# A nanobody against a SnoaL-like domain

## The starting interface

The starting design is a nanobody that meets its target, a SnoaL-like domain from Candidatus Nitrosocosmicus franklandus, with all three CDR loops.

Target sequence: MARDYLSDNFSYVSPVNSFDNPESYLKYFERQYQIRGLTKLDFKKVFTEEKDVCILQEYDSQIMCFWIKVDDNEKINSIRAILDPRPFMQPK

Starting nanobody: QVQLVETGGGLVQPGGSLRLSCTASGFRGIILETTWYRQAPGKQRELVAVIYYNSGKTNYTDSVRGRFTISRDNTKNMVYLQMNSLKPEDTAVYYCNVNFNDSWGQGTQVTVSS

The predicted pose of the binder on its target:
Amino acid sequence: MARDYLSDNFSYVSPVNSFDNPESYLKYFERQYQIRGLTKLDFKKVFTEEKDVCILQEYDSQIMCFWIKVDDNEKINSIRAILDPRPFMQPK
Amino acid sequence: QVQLVETGGGLVQPGGSLRLSCTASGFRGIILETTWYRQAPGKQRELVAVIYYNSGKTNYTDSVRGRFTISRDNTKNMVYLQMNSLKPEDTAVYYCNVNFNDSWGQGTQVTVSS
């Protein structure tokens, strides 16, 4: 189960959602699962330096960057998702 | 706080059609996608359809593909679910959601029966 990869003090931040615990983040991920497709992760690029991992991944015809930090116990303790918001700021 | 209002549900015969509407109010920020879910009695809430706001791409769960169409009117900030060829197994409360958030509206009841 993915829970074993997350620290107890794990947090997630994106332009649209934030979660301050692993359980809330995993529920959010599960809600997307049925529609996204069930294949293996398809990363565009992965960069690693010490305890930082950056993943570039396509989301909705844009590149989203995930900045992942790993703690001293080899668990993920934070993820920040970054994208360009301008295509989504259309007139309402 | 986001307020979601679903409308357009009702009682319809098998083979009939309904159009559901989703309005999000009190929302501050961007919307990346809107989804429709449904929950039948005794079942878990399930994803039905999604529309992605940048590309306009859509996707559907297999049981509704070809019969349901999700669409967006960005001039009115409205998202719709056009449901055609309705079957008794489509009977459920239907909910919309933005950004896969954990906040939910009251939903709108769809009942398909002869």

Numbering is sequential along each chain and follows no antibody scheme. Every structure and outcome here is a computed prediction, and none comes from a laboratory measurement.

In CDR1, I30 and L32 cover a hydrophobic patch around the target's V16 and F88, while E33 hydrogen-bonds to the target's Y59. CDR2 holds the target's D60 through N54 and S55. In CDR3, F100 leans on the target helix carrying Y28, R31 and Q32, and N99 and N101 reach the target's N17.

Each trial makes substitutions in the nanobody and is compared with the parent sequence, the best design up to that point.

## CDR1 and CDR3

Problem: What happens with E33K/D102S, which changes an acidic residue in each of these loops?

Solution: Predicted affinity is far lower, and the variant cannot be placed reliably on the target. E33 accepted a hydrogen bond from the target's Y59, a role lysine cannot fill, while D102 only grazed the target's R31. The loss of E33 is the likelier cause, but the pair does not separate the effects.

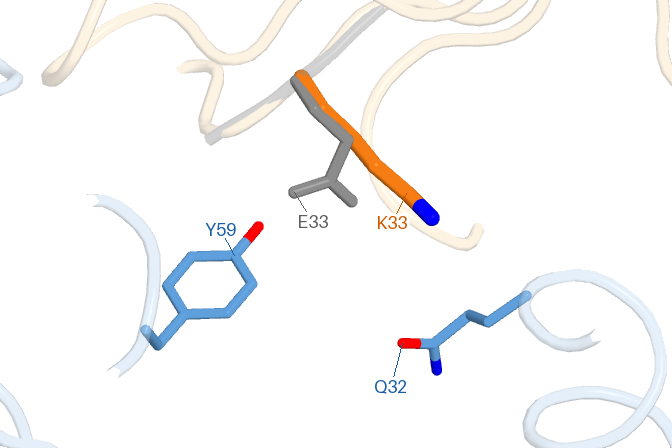
E33K laid onto the parent's pose near the target's Q32 and Y59, with the old side chain gray, the new one orange and target residues blue. In every panel, a dashed line is a polar contact in that particular model; the text follows the consensus of the predictions, so the two can differ.

Problem: How does N99L, in CDR3, fare?

Solution: It is predicted to be very harmful, leaving no dependable binding geometry. N99 rested against the target's V16, and its backbone hydrogen-bonded to the target's N17. Leucine keeps the same backbone, so perhaps the site needs a compact, polar side chain.

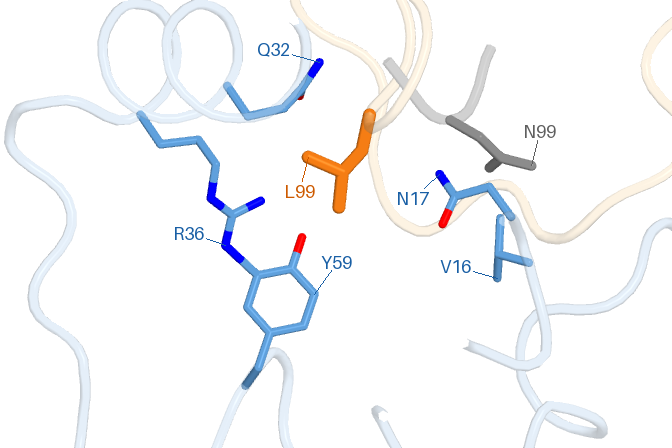
N99L with the target's V16, N17, Q32, R36 and Y59.

Problem: What does L32E do in CDR1?

Solution: Predicted affinity falls steeply, and the position of the nanobody becomes uncertain. L32 nestled among the target's V16, Y59, L83 and F88. Burying a carboxylate among such nonpolar groups means stripping away its water with little in return, which probably explains the loss.

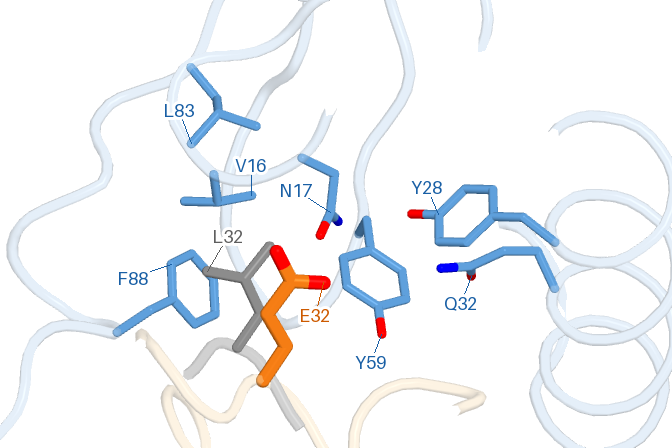
L32E among the target's V16, Y59, L83 and F88.

## CDR2 and the flanking loops

Problem: Y52F removes a hydroxyl group from CDR2. Does it matter?

Solution: Yes, predicted affinity is higher. Y52 lay against the target's Y59 and D60, and F52 keeps those neighbours while adding the target's I35 and T39. The binder's N59 also settles against the target's L38, although its L32 leaves the target's Y59. Without the hydroxyl, the ring seems to fit more comfortably beside the helix. Y52F joins the parent sequence.

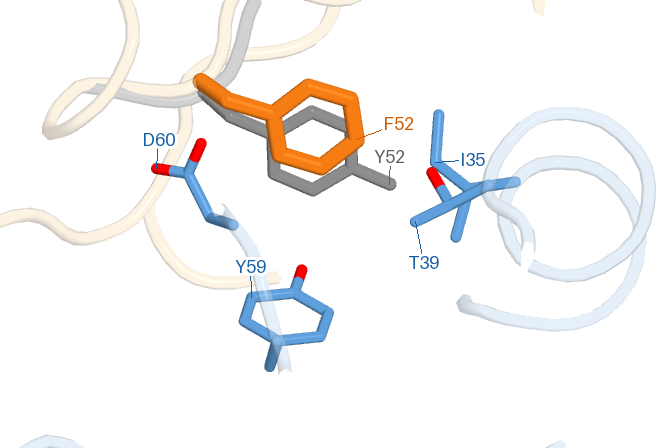
Y52F with the target's I35, T39, Y59 and D60.

Problem: What follows from F52Y/D102Y, which restores that tyrosine and adds another in CDR3?

Solution: The pair is predicted to be harmful. Y102 lies along the target's K27 and R31, but the nanobody shifts, and Y52 retains only the target's D60. The binder's L47 and N59 lose their hold on the target's I35 and L38 respectively, while CDR1 gains contact with the target's P15. This fits a preference for F52, though D102Y may contribute.

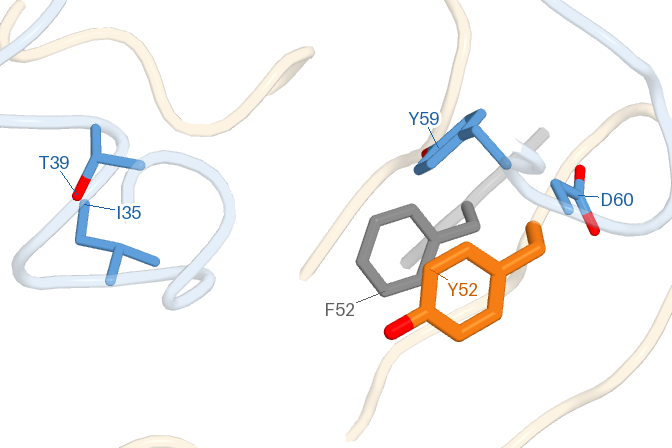
F52Y with the target's I35, T39, Y59 and D60.

Problem: How does L32F/Y53R, spanning CDR1 and CDR2, compare with the parent sequence?

Solution: Predicted affinity is lower. F32 keeps the leucine's partners and adds the target's P15 and Y59. R53 preserves the tyrosine's contacts with the target's D60 and F88 and also bonds to the backbone of the target's M89. These gains do not explain the decline, and neither substitution can be singled out.

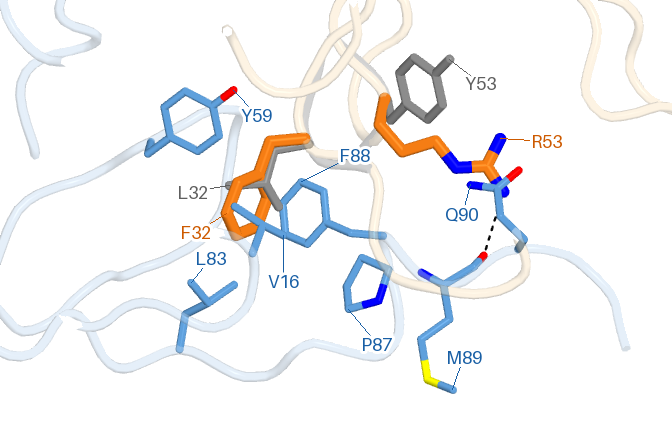
L32F/Y53R with the target's V16, Y59, L83, F88 and M89.

Problem: What comes of F100A, which removes an aromatic ring from CDR3?

Solution: The substitution is predicted to be helpful. A100 still touches the target's Y28 and Q32 and keeps the backbone hydrogen bond to its R31, though it no longer reaches its I35. Meanwhile, the binder's E33 gains a hydrogen bond to the target's Q32, and the binder's T35 and L47 meet the target's I35 and L38 respectively. The ring may have been holding the helix away from the nanobody. F100A is carried forward.

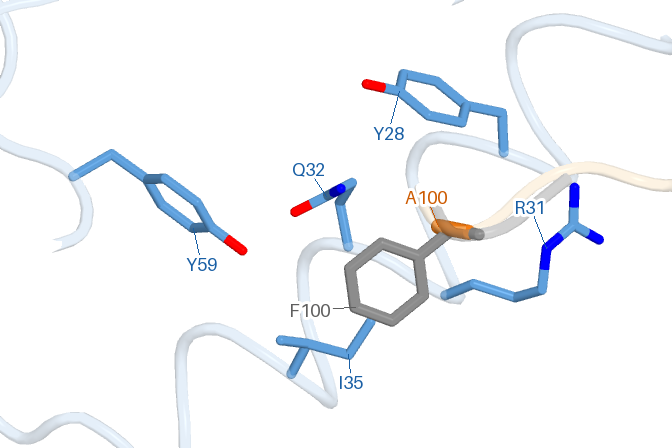
F100A with the target's Y28, R31, Q32, I35 and Y59.

## The CDR2 turn and CDR1

Problem: What is the effect of S55D, in the CDR2 turn?

Solution: Predicted affinity is much lower, and no trustworthy arrangement of the complex emerges. S55 hydrogen-bonded to the target's D60 through both backbone and side chain. Aspartate replaces a hydroxyl donor with a negative charge, which would be expected to repel that carboxylate.

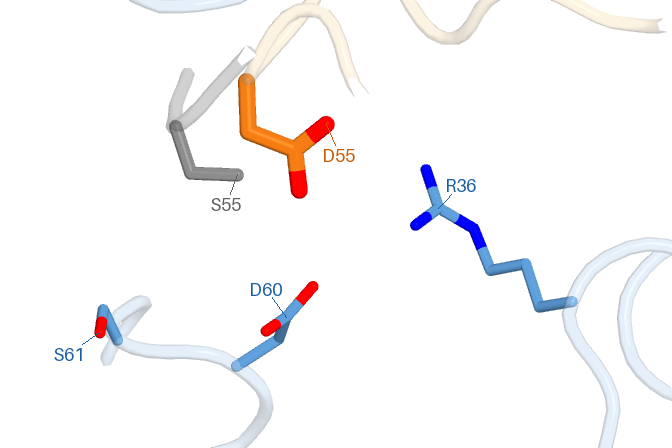
S55D with the target's R36, D60 and S61.

Problem: And S55Y, at the same position?

Solution: This too is predicted to be very harmful, with the docking again unresolved. Tyrosine has a hydroxyl, but carries it at the far end of a large ring, probably out of position for the target's D60. Size appears to matter here as well as charge.

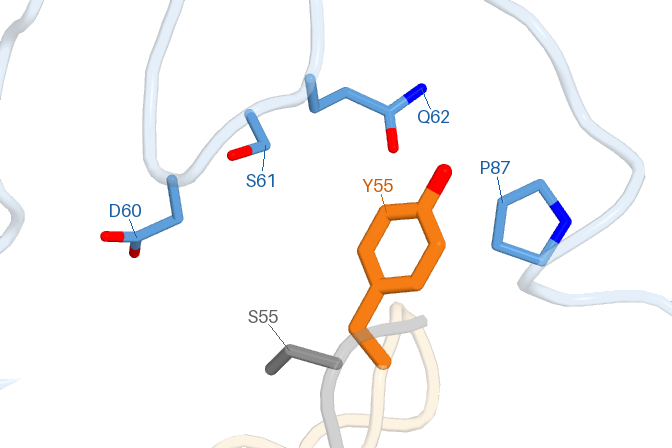
S55Y with the target's D60, S61, Q62 and P87.

Problem: What does G29F do to CDR1?

Solution: It is predicted to be harmless but brings no benefit, so the parent sequence stays. G29 had no steady partner, whereas F29 rests on the target's V16. The binder's Y53 gains the target's F88, but its L32 loses the target's L83, so the changes may cancel.

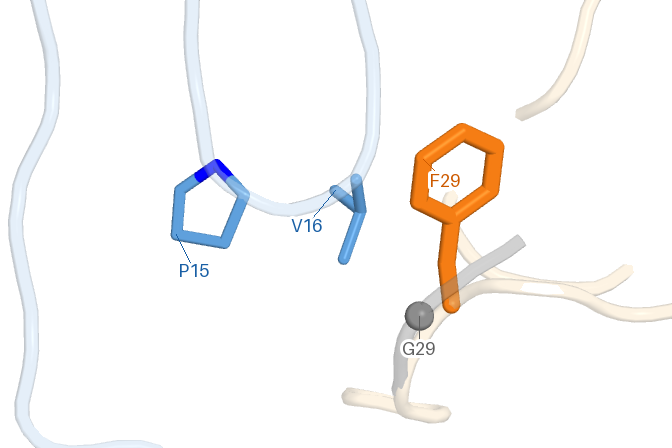
G29F with the target's P15 and V16.

Problem: How does the design respond to E33V/S55K, in CDR1 and CDR2?

Solution: Predicted affinity drops sharply, and the nanobody finds no reliable placement. Valine cannot make the hydrogen bonds that E33 formed with the target's Q32 and Y59. Lysine might seem a good match for the target's D60, but is probably too long to replace serine's close hydrogen bond. Either substitution could be responsible.

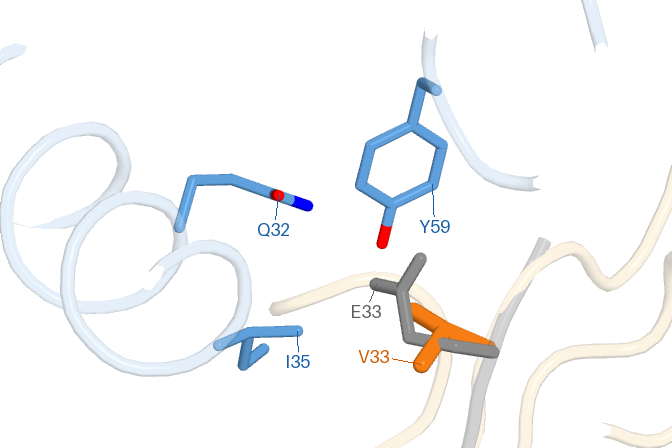
E33V laid onto the parent's pose near the target's Q32, I35 and Y59.

Problem: What about E33M/D102Q, which puts neutral side chains of similar length in CDR1 and CDR3?

Solution: The combination is predicted to be strongly harmful. M33 touches the target's I35 but gives up the hydrogen bonds to its Q32 and Y59. Q102, like the aspartate before it, only skims the target. The lost polar bonds are the most plausible cause, although E33M is not isolated.

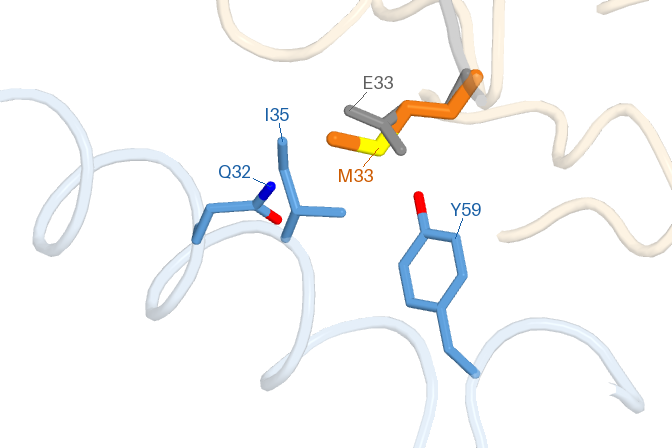
E33M with the target's Q32, I35 and Y59.

## CDR2, CDR3 and the surrounding contacts

Problem: What results from N59P in CDR2 together with N99R in CDR3?

Solution: Predicted affinity is far lower. P59 stays against the target's L38 but loses the hydrogen bond to its backbone. R99 abandons the target's V16 and N17 for its Y28, Q32 and Y59, and the binder's A100 loses touch with that Y28. Arginine may crowd the site, but proline may also disturb the binder's backbone.

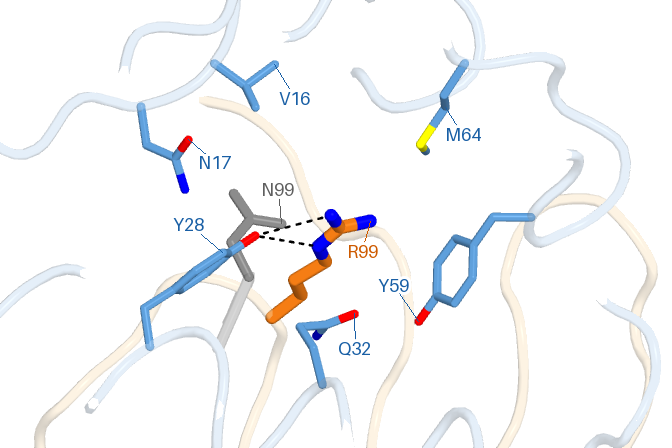
N99R with the target's V16, N17, Y28, Q32, Y59 and M64.

Problem: Does S55T, which adds a methyl group to the CDR2 turn, make a difference?

Solution: Predicted affinity is essentially unchanged, and the parent sequence is retained. T55 preserves serine's hydrogen bonds to the target's D60 and adds some close contact with it. A hydroxyl near the backbone seems to be what this position needs.

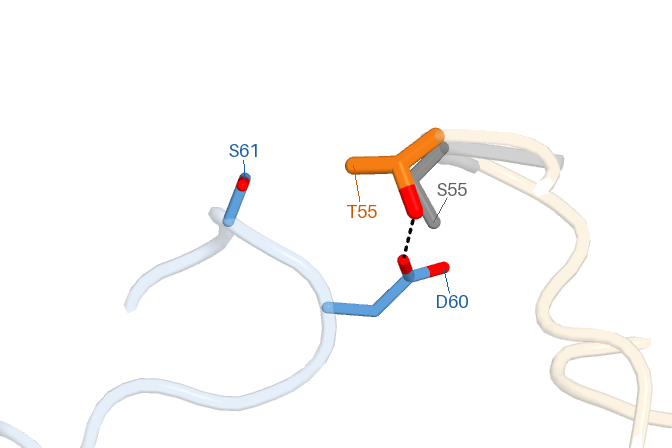
S55T with the target's D60 and S61.

Problem: What if that substitution is combined with one in CDR3, as S55T/N101D?

Solution: Now predicted affinity is higher. T55 holds the target's D60 as before. D101 gives up the hydrogen bond to the target's N17 and only brushes its R31, and the binder's N99 also lets go of N17. In CDR1, F27 meets the target's Q90, while G29 and I31 form backbone hydrogen bonds with the target's Q90 and F88 respectively.

Because S55T alone was neutral, N101D appears to make the difference, at least alongside T55. Releasing N17 may let CDR1 settle more closely. Both substitutions enter the parent sequence.

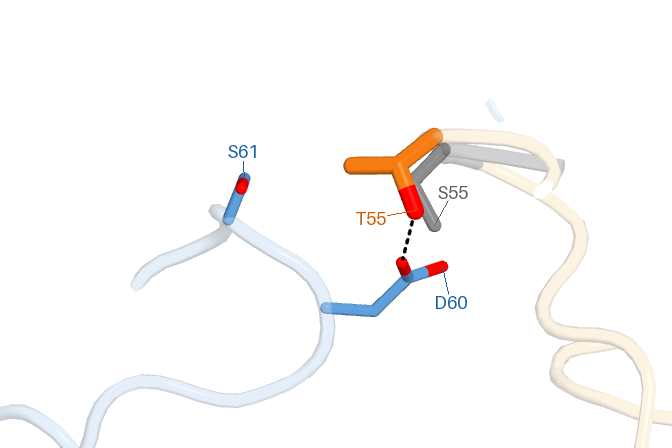
The S55T part of S55T/N101D, with the target's D60 and S61.

Problem: How does N54K, in the CDR2 turn, fare?

Solution: It is predicted to be harmless, without improving on the parent sequence. K54 keeps the backbone hydrogen bond to the target's D60 and still lies against its Q62, P87 and F88. The side-chain bond moves from the backbone of the target's D60 to that of its S61. This position may be tolerant because its main chain does much of the work.

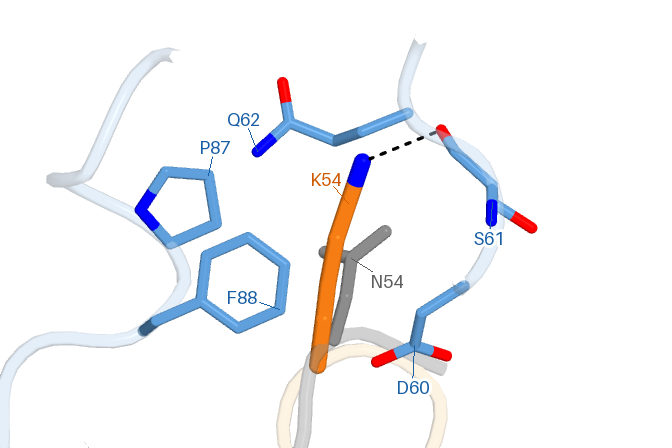
N54K with the target's D60, S61, Q62, P87 and F88.

Problem: D101R reverses a charge in CDR3. What is the consequence?

Solution: Predicted affinity stays about level, so D101 remains. R101 only grazes the target's N17 and R31. The binder's N99 regains its bond to N17, while its framework R72 loses one to the target's Q90. Since either charge serves, attraction to the target's R31 is unlikely to explain the earlier gain with aspartate.

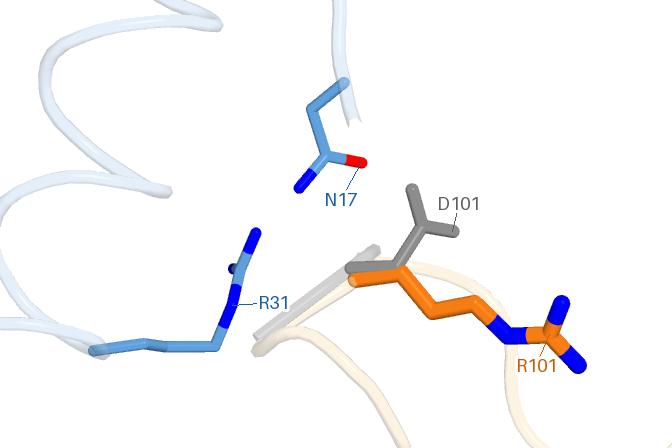
D101R with the target's N17 and R31.

Problem: What does E33T/D101Y, in CDR1 and CDR3, do?

Solution: The pair is predicted to be harmful. T33 is polar but short, and it loses the hydrogen bonds to the target's Q32 and Y59. Y101 bonds to the backbone of the target's V16, while the binder's D102 loses a salt bridge to the target's R31. The result fits a need for E33, though Y101 may share the responsibility.

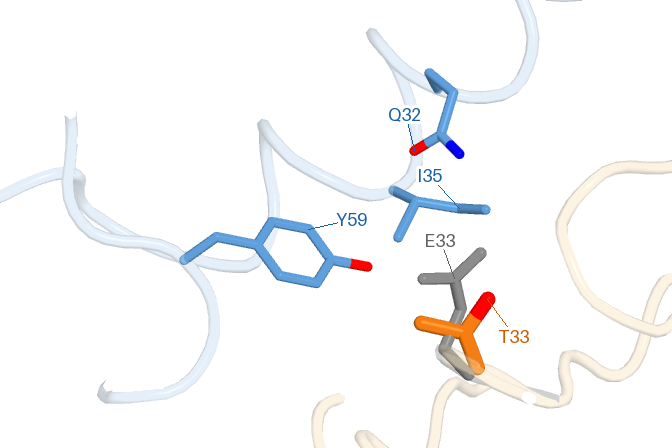
E33T with the target's Q32, I35 and Y59.

## What this target wants from a binder

The best design carries Y52F/S55T/F100A/N101D. Its interface is modelled with confidence, and its predicted affinity is far higher than that of the starting design.

Final nanobody: QVQLVETGGGLVQPGGSLRLSCTASGFRGIILETTWYRQAPGKQRELVAVIFYNTGKTNYTDSVRGRFTISRDNTKNMVYLQMNSLKPEDTAVYYCNVNADDSWGQGTQVTVSS

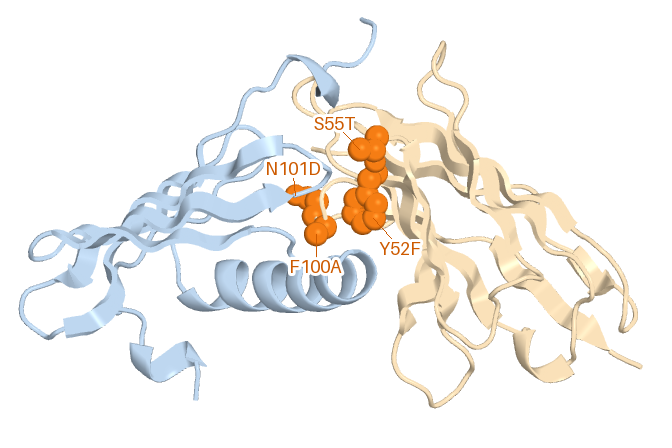
The final complex, with the target pale blue, the binder pale orange and the side chains that differ from the start shown as orange spheres.

In CDR1, the predictions favor hydrophobic side chains, I30 and L32, over the target's V16 and F88, with the loop's backbone bonded to the target's F88 and Q90. They also favor E33, which reaches the target's Q32 and Y59. Every variant lacking it fared worse, though each carried another substitution.

In CDR2, they favor phenylalanine at position 52, beside the target's I35 and Y59, and serine or threonine at position 55, facing its D60. In CDR3, they favor the compact, polar N99 and a small residue at position 100 against the target's helix, with aspartate or arginine at position 101. Binder positions 29 and 54 tolerate the substitutions tried.

The predictions argue against an acid at binder position 32, an acidic or bulky residue at 55, and leucine at 99. They also give little reason to enlarge side chains just to add contacts, since this target appears to prefer a close fit with well-placed hydrogen bonds.